Q: The target is a Rap1a immunity protein domain-containing protein from Hyphomicrobiales.

Target sequence: MCAVAPALIGMLASAPAQGRLDDTSDKRSGHGLVRACEAEQAAAASWCAAYLMGIADTLTAFGEGGHKGGLCGAAYQIEDLGETFLTWMRKHPQFLDLDMLAGASLALRERWPCR

Starting binder: MLSYEEAVEETKKEGKEKPAGKVFALIGFFENPPYFDISEEQAEELYEKAKKLIKKHNLEVLEELVDEAYEKALEKFNS

The predicted pose of the binder on its target:
């Protein structure tokens, strides 16, 4: 079992926020998605809901294909996706400075895991 | 090519948040194939799905973003 991901060095600076330098990155970050979801929590056709639904649908297709990193047994409504994401991000603030897909995908996979 | 924020705002102005959100989600997956353990074939399927959504919903503003992301994904499979 020698297939180790070699690219984890260099981020040991232990300052996840120090890499954020411009608005473009910030809006595509977990910070950006959290802001969108908090601002739009009452709107079913919001940008937050649209993005999270796109992630959920894609991961569901992965799970149906037997991929263990997908969603399984998922029966979600739009409100469930937003709440799941926001609750998860509050427990994992280190993901706020990463691409928004990172926290969003992990939040949903933890909620509807495949065995 | 528009920035990510400009593309998001443009799609919102057109009332196309729903299909655009799906396209952005697909971009994330094929930009990060090792993170999701997807094959080159699966990445191509996601890319084609994004292109179909762009055509179906007239989301040409997203086309360059999708194409650039997929080109980068192919480089990862070749490295």
């Amino acid at each position: 079992m020698c297939a180790v991901a070699p690219a984890l060095i260099g981020m040991l600076a232990s300052a996840p926020a120090q890499g954020r330098l411009d608005d473009t990155s910030d809006k595509r970050s977990g910070h950006g998605l959290v802001r969108a979801c908090e601002a739009e929590q009452a709107a079913a056709a919001s940008w937050c809901a649209a993005y999270l639904m796109g992630i959920a649908d894609t991961l569901t297709a992965f799970g149906e294909g037997g991929h263990k990193g997908g969603l399984c047994g998922a029966a979600y409504q739009i409100e469930d996706l937003g709440e799941t994401f926001l609750t998860w991000m509050r427990k994992h603030p280190q993901f706020l400075d990463l691409d928004m897909l990172a926290g969003a995908s992990l939040a949903l996979r933890e909620r509807w895991p495949c065995r | 090519m528009l920035s990510y924020e400009e593309a998001v705002e443009e799609t919102k102005k057109e009332g196309k948040e729903k299909p655009a959100g799906k396209v952005f989600a697909l971009i994330g997956f094929f930009e990060n194939p090792p993170y999701f353990d997807i094959s080159e074939e699966q990445a191509e399927e996601l890319y084609e799905k994004a292109k179909k959504l762009i055509k179906k919903h007239n989301l040409e503003v997203l086309e360059e973003l999708v194409d650039e992301a997929y080109e980068k994904a192919l480089e990862k499979f070749n490295s």

A: Every structure and outcome here is computed; none comes from a binding measurement.

Q: What would you expect E5R, K12Q and G28H to do to binding?

A: Probably weaken it. In the binder's first helix, Arg5 keeps touching target Lys27 and Gln12 grazes Trp47. In the second, His28 presses against target Arg28, Tyr51 and Met100, hydrogen-bonding to Tyr51. The binder shifts and loses other contacts with Tyr51 and Met100, so histidine may crowd a spot where glycine fits.

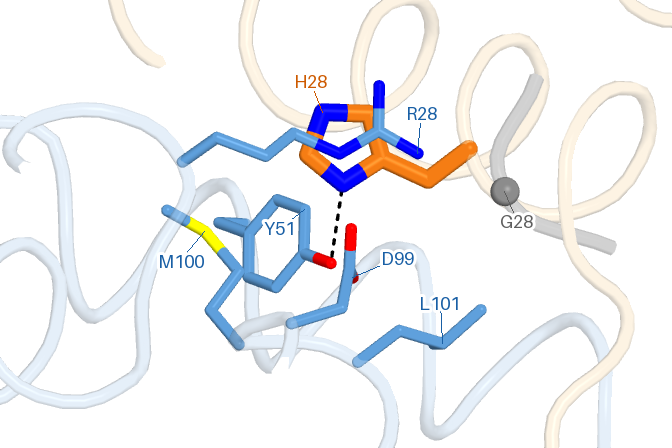
G28H near target Arg28, Tyr51 and Met100, with the old residue gray, the new orange and the target blue. Only one of the repeated predictions is pictured each time, with dashes for its possible hydrogen bonds; the description keeps to bonds found in a majority of the models.

Q: Is the Y4D, E5T, F24V variant predicted to bind more weakly than the parent sequence, or more strongly?

A: More weakly, most likely. Binder Tyr4 lies against target Lys27, Arg28, Trp47 and Met100; aspartate keeps only Arg28, through a salt bridge. Thr5 and Val24 retain their predecessors' partners. The charge pair may not repay the lost aromatic surface.

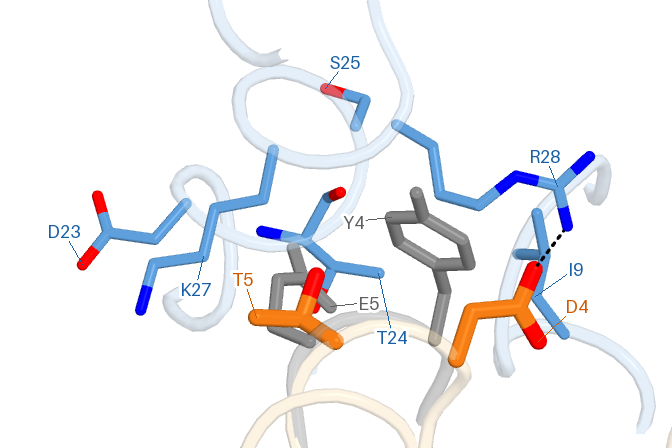
Y4D and E5T near target Thr24, Lys27 and Arg28.

Q: Do K22M, L26P and G28K cost any predicted binding?

A: Yes, a great deal, and no reliable complex emerges. All lie in the binder's second helix. Methionine cannot keep Lys22's salt bridge to target Asp57, proline tends to break helices, and Lys28 adds bulk and positive charge near target Arg28. Any could be responsible.

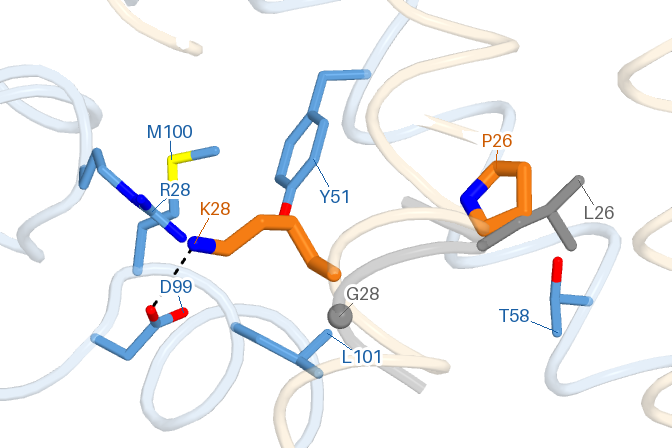
G28K and L26P near target Arg28, Tyr51 and Thr58.

Q: Are E5Q, V8A and A20L tolerated without loss of predicted affinity?

A: No, predicted affinity falls. Binder Gln5 trades target Lys27 for a hydrogen bond to Arg35, while Ala8 and Leu20 both touch Trp47. Binder Phe29 loses target Leu101, so rearranging the packing around Trp47 may disturb the interface farther along.

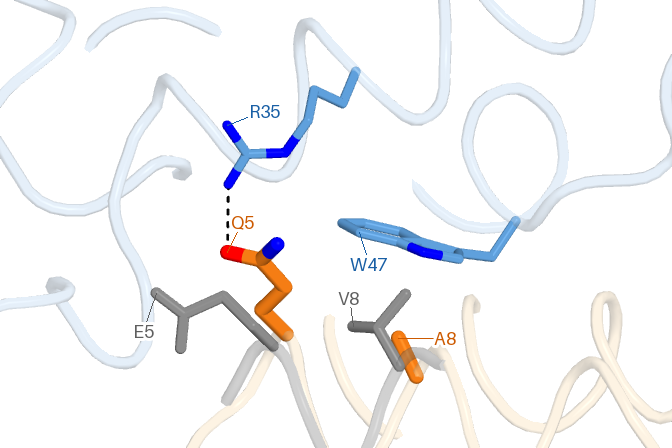
E5Q and V8A near target Arg35 and Trp47.

Q: Do K18I, F36L and D37Q weaken or strengthen the modelled association?

A: Neither, by prediction. Binder Ile18 rests on target Ala50, which lysine only grazed. In the binder's loop, Leu36 keeps target Leu101 but loses Ser105 and a backbone hydrogen bond to His67, and Gln37 makes no lasting contact. Gains and losses may cancel, and the parent sequence stays.

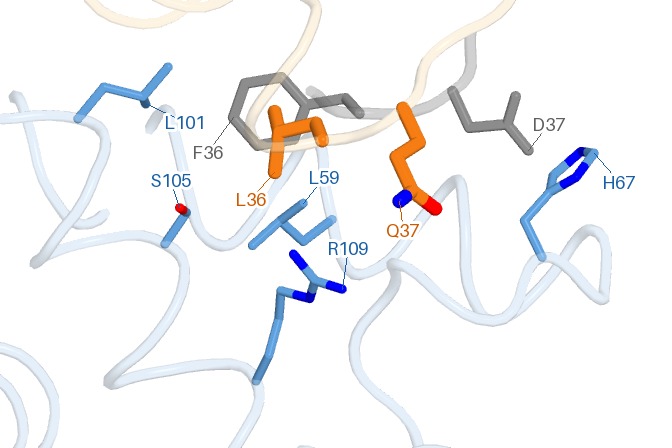
F36L and D37Q near target His67, Leu101 and Ser105.

Q: What are K12N, G21V and F29Q expected to do to binding?

A: Probably weaken it greatly; the binder finds no convincing placement. Its Lys12 is peripheral, but Phe29 normally sits among target Ile55, Thr58, Leu59, Phe62 and Leu101, a largely nonpolar patch ill suited to glutamine. Val21 may also crowd target Trp47, Ala50 and Tyr51.

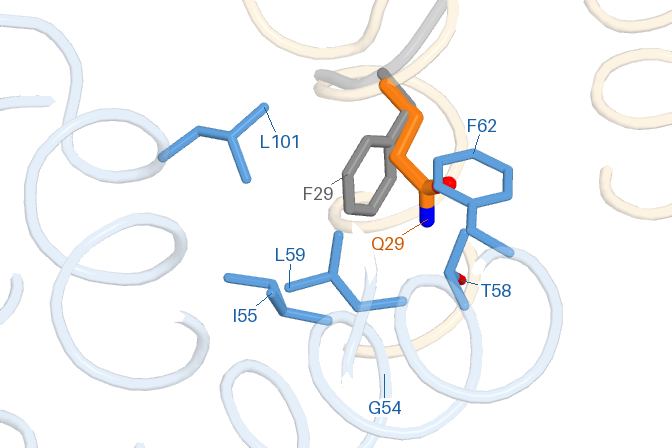
F29Q near target Ile55, Leu59, Phe62 and Leu101.

Q: Is the V8K, K18F, I38L variant expected to bind more weakly or more strongly?

A: More strongly, most likely, and it becomes the parent sequence. Binder Lys8 and Leu38 keep their contacts with target Trp47 and Phe62. Phe18 spreads across target Ala49, Ala50, Met53 and Ile78, plausibly burying nonpolar surface that lysine left open. Binder Asn32 also gains a hydrogen bond to target Asp99, so the ring cannot take sole credit.

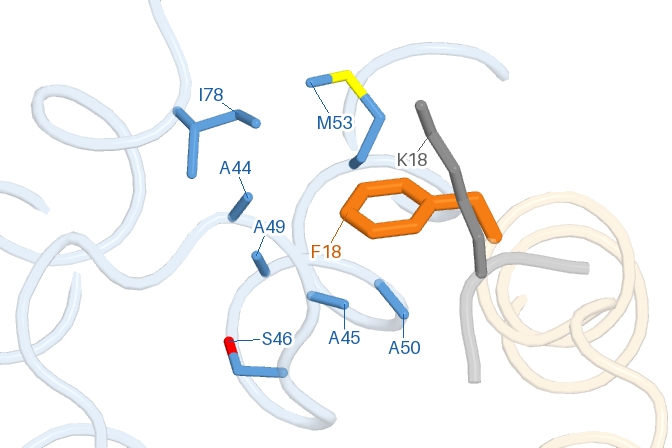
K18F near target Ala49, Ala50, Met53 and Ile78.

Q: Do E68Y, K76E and F77L cost anything in computed binding?

A: No, predicted binding improves, and all are carried forward. These positions in the binder's fourth helix have no stable target contact before or after. Elsewhere, binder Lys22 gains target Ala50 and Phe29 trades Leu101 for Phe62, while other contacts lapse. The contacts do not explain the gain.

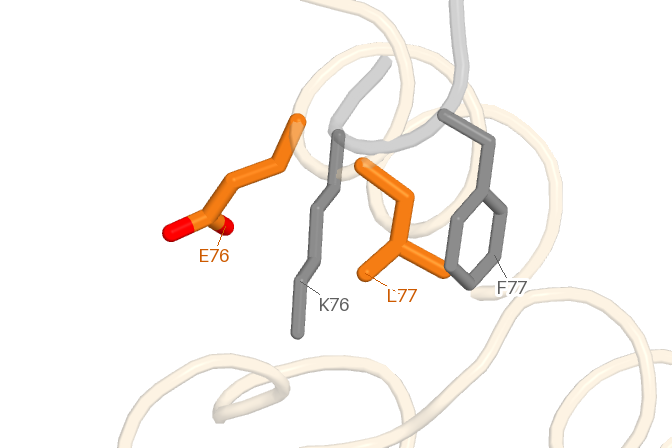
K76E and F77L, with no target residue near enough to draw.

Q: Are E17Q, F24N and A25V tolerated without loss of modelled affinity?

A: No, predicted affinity drops sharply. Along the binder's second helix, Gln17 removes a like-charge pairing with target Glu40 and hydrogen-bonds to Ala45's backbone. However, Asn24 gives up Trp47 for Tyr51 and Arg28, and Val25 reaches Ile55 as binder Phe29 loses it. Losing the ring and enlarging a snug alanine may both hurt.

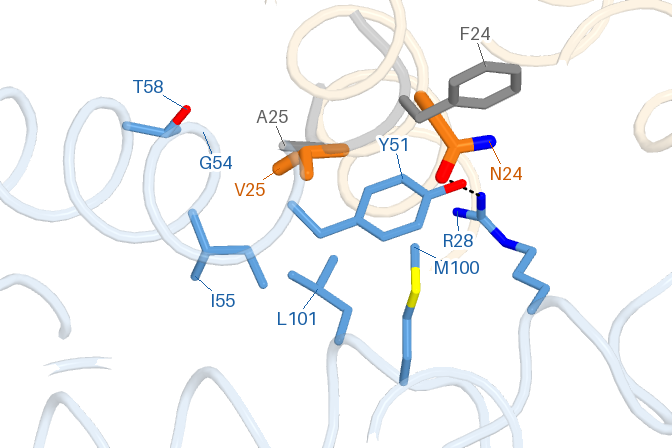
A25V and F24N near target Arg28, Tyr51, Gly54 and Ile55.

Q: Do Y4Q, E17K and Y35H weaken or strengthen the computed association?

A: They are predicted to weaken it severely, leaving no dependable pose. Binder Lys17 might be expected to suit target Glu40, but Gln4 removes the ring lying on Arg28 and Met100, and His35 alters a loop residue that skims Ala102 and Leu106. Losing Tyr4 is one plausible cause.

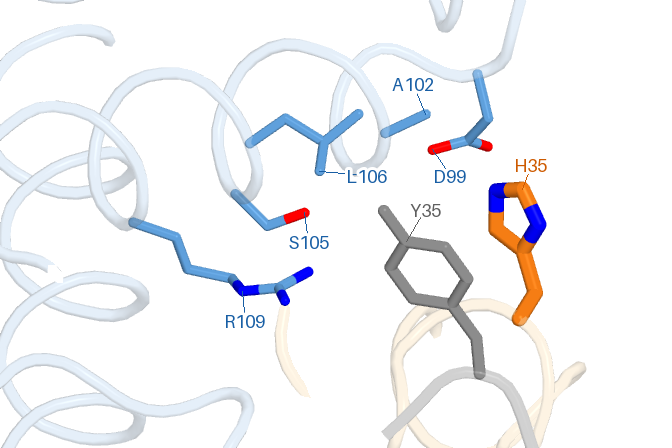
Y35H near target Ala102, Ser105, Leu106 and Arg109.

Q: What do you expect from K22L, F24L and F29K?

A: Far weaker predicted binding, with no trustworthy complex. The leucines replace binder side chains resting on target Ala50 and Trp47. Lys29 is the likeliest problem, since it would bury a charge among target Ile55, Leu59 and Phe62.

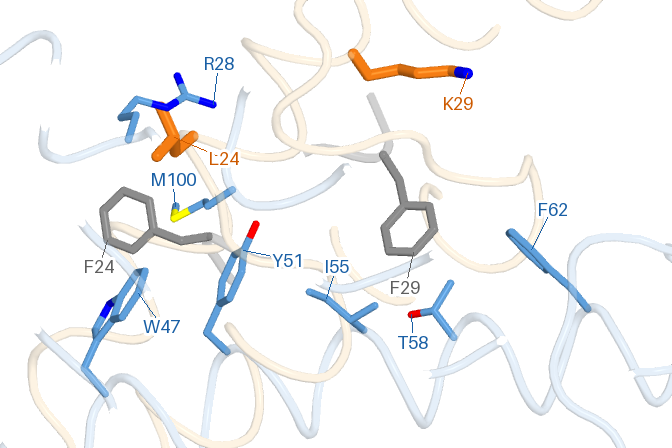
F29K and F24L near target Trp47, Ile55 and Phe62.

Q: Is the E17G, F24D, L26A variant predicted to bind more weakly or more strongly?

A: Much more weakly, most likely. Binder positions 17 and 24 both let go of target Trp47, Ala26 no longer brushes Thr58, and the pose moves. Salt bridges form from binder Asp24 to target Arg28 and from Lys22 to Asp57, but apparently cannot compensate. Glycine may also loosen the helix.

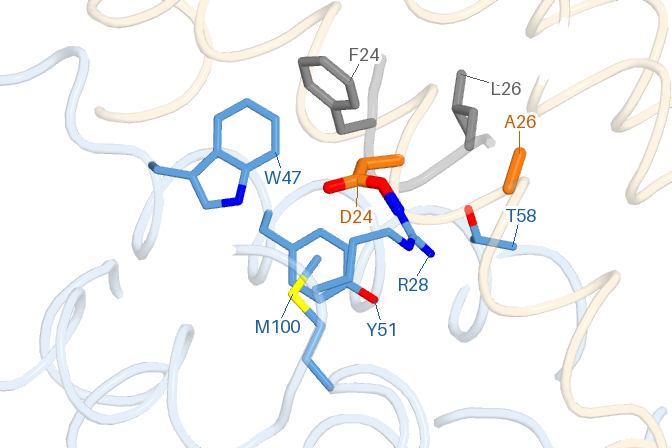
F24D and L26A near target Arg28, Trp47, Tyr51 and Thr58.

Q: Are Y4D, F18V and E31L expected to cost any binding?

A: Yes, the predicted loss is large, and the binder's placement becomes uncertain. The edits remove Tyr4's ring from target Arg28 and Met100, shrink the side chain covering Ala45, Ala49 and Ala50, and eliminate Glu31's salt bridge to Arg28. Their shares cannot be separated.

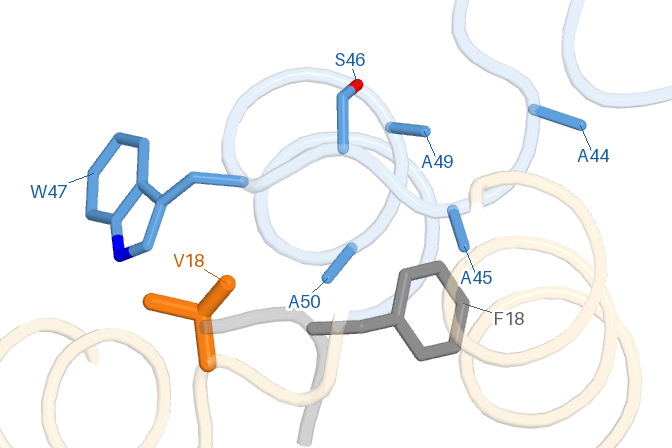
F18V near target Ala45, Ala49 and Ala50.

Q: Are E17D, F30L and S39T tolerated without loss of computed affinity?

A: Yes, predicted affinity even improves, making this the parent sequence. Binder Asp17 still touches target Trp47, but the shorter side chain no longer sits close to Glu40. Binder Glu31 likewise clears target Asp99. Reduced repulsion is a reasonable explanation, though Leu30 and Thr39, without lasting target contacts, could help indirectly.

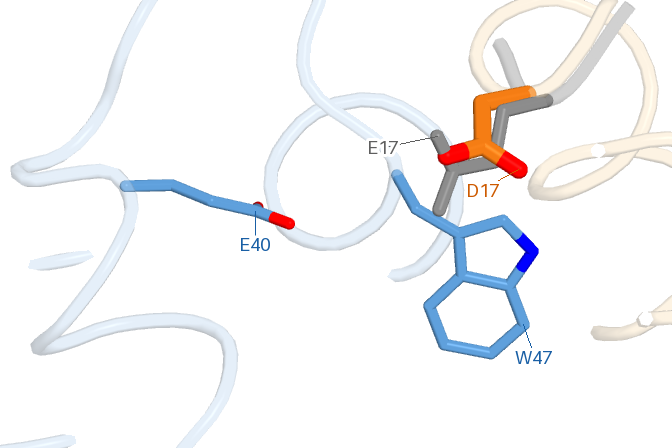
E17D near target Glu40 and Trp47.

Q: Do G21L, Y35I and L38M weaken or strengthen the modelled association?

A: They weaken it greatly in the prediction, which yields no credible arrangement. The binder's loop loses the ring touching target Ala17 and Leu21, and the leucine on Phe62 becomes methionine. Binder Gly21 faces target Trp47, Ala50 and Tyr51, where leucine, like valine earlier, may simply not fit.

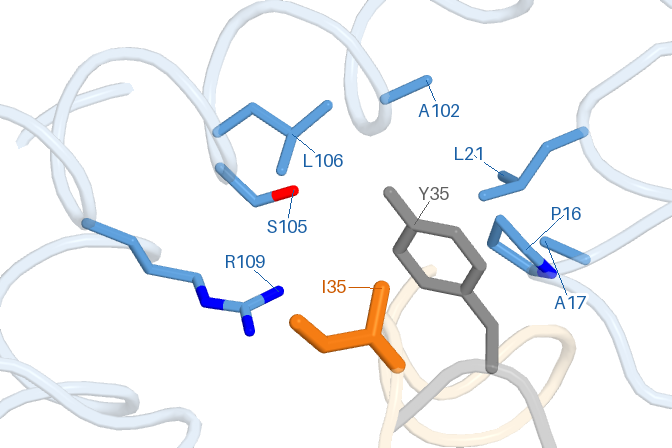
Y35I near target Ala17, Leu21 and Ala102.

Q: What would you expect F18W, F29A and Y35W to do to binding?

A: Probably weaken it greatly. Binder Trp18 adds target Met53 and Ile78, and Trp35 reaches Leu101, Ala102 and Leu106 and hydrogen-bonds to Ser105. But Ala29 abandons Ile55, Thr58, Leu59 and Phe62. Extra contacts at the edges seemingly cannot make up for emptying that central patch.

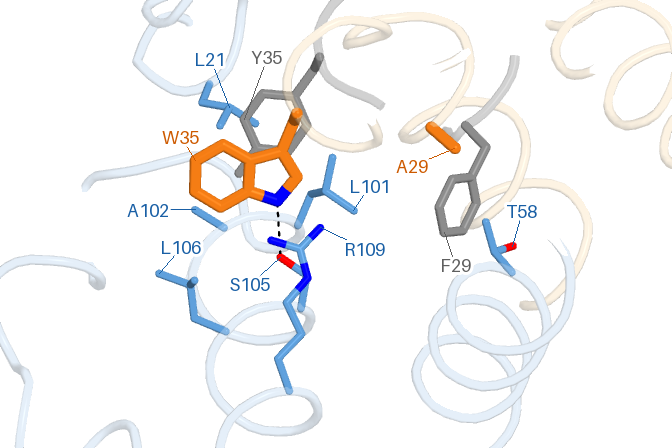
Y35W and F29A near target Leu21, Thr58, Leu101 and Ser105.

Q: Which design comes out best overall?

A: The one carrying V8K, E17D, K18F, F30L, I38L, S39T, E68Y, K76E and F77L. It is predicted to bind far better than the start, with a confidently modelled interface. Here its Glu76 also forms a salt bridge with target Arg20.

Final binder: MLSYEEAKEETKKEGKDFPAGKVFALIGFLENPPYFDLTEEQAEELYEKAKKLIKKHNLEVLEELVDYAYEKALEELNS

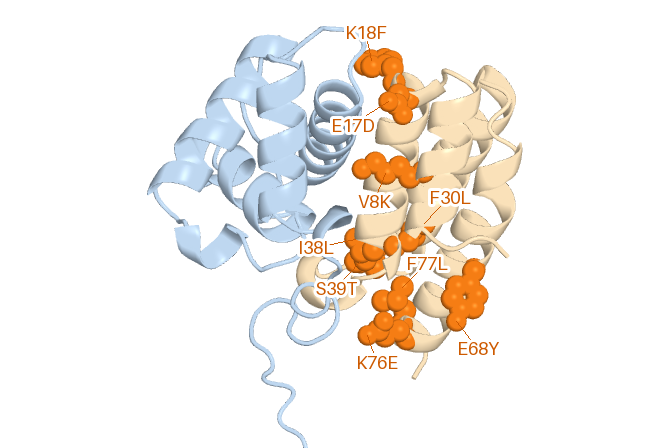
The final complex, with the target pale blue, the binder pale orange and side chains that differ from the start as orange spheres.

Q: What does this target want from a binder?

A: The predictions favor nonpolar packing along the binder's second helix, although grouped edits make each assignment an inference. Phe29 fills the patch around target Ile55, Leu59, Phe62 and Leu101, Phe24 meets Trp47, and Phe18 covers Ala45, Ala49 and Ala50. On the flanks, they favor Tyr4 against target Arg28 and Met100, Tyr35 against Leu21, and hydrophobic residues at binder positions 36 and 38 against Leu101 and Phe62.

They also favor small residues at binder positions 21, 25 and 28, a short Asp17 that stays clear of target Glu40, and Glu31 paired with target Arg28. They disfavor proline or added glycine in the second helix, polar or small residues at position 29, and trading the rings at 4 or 24 for salt bridges.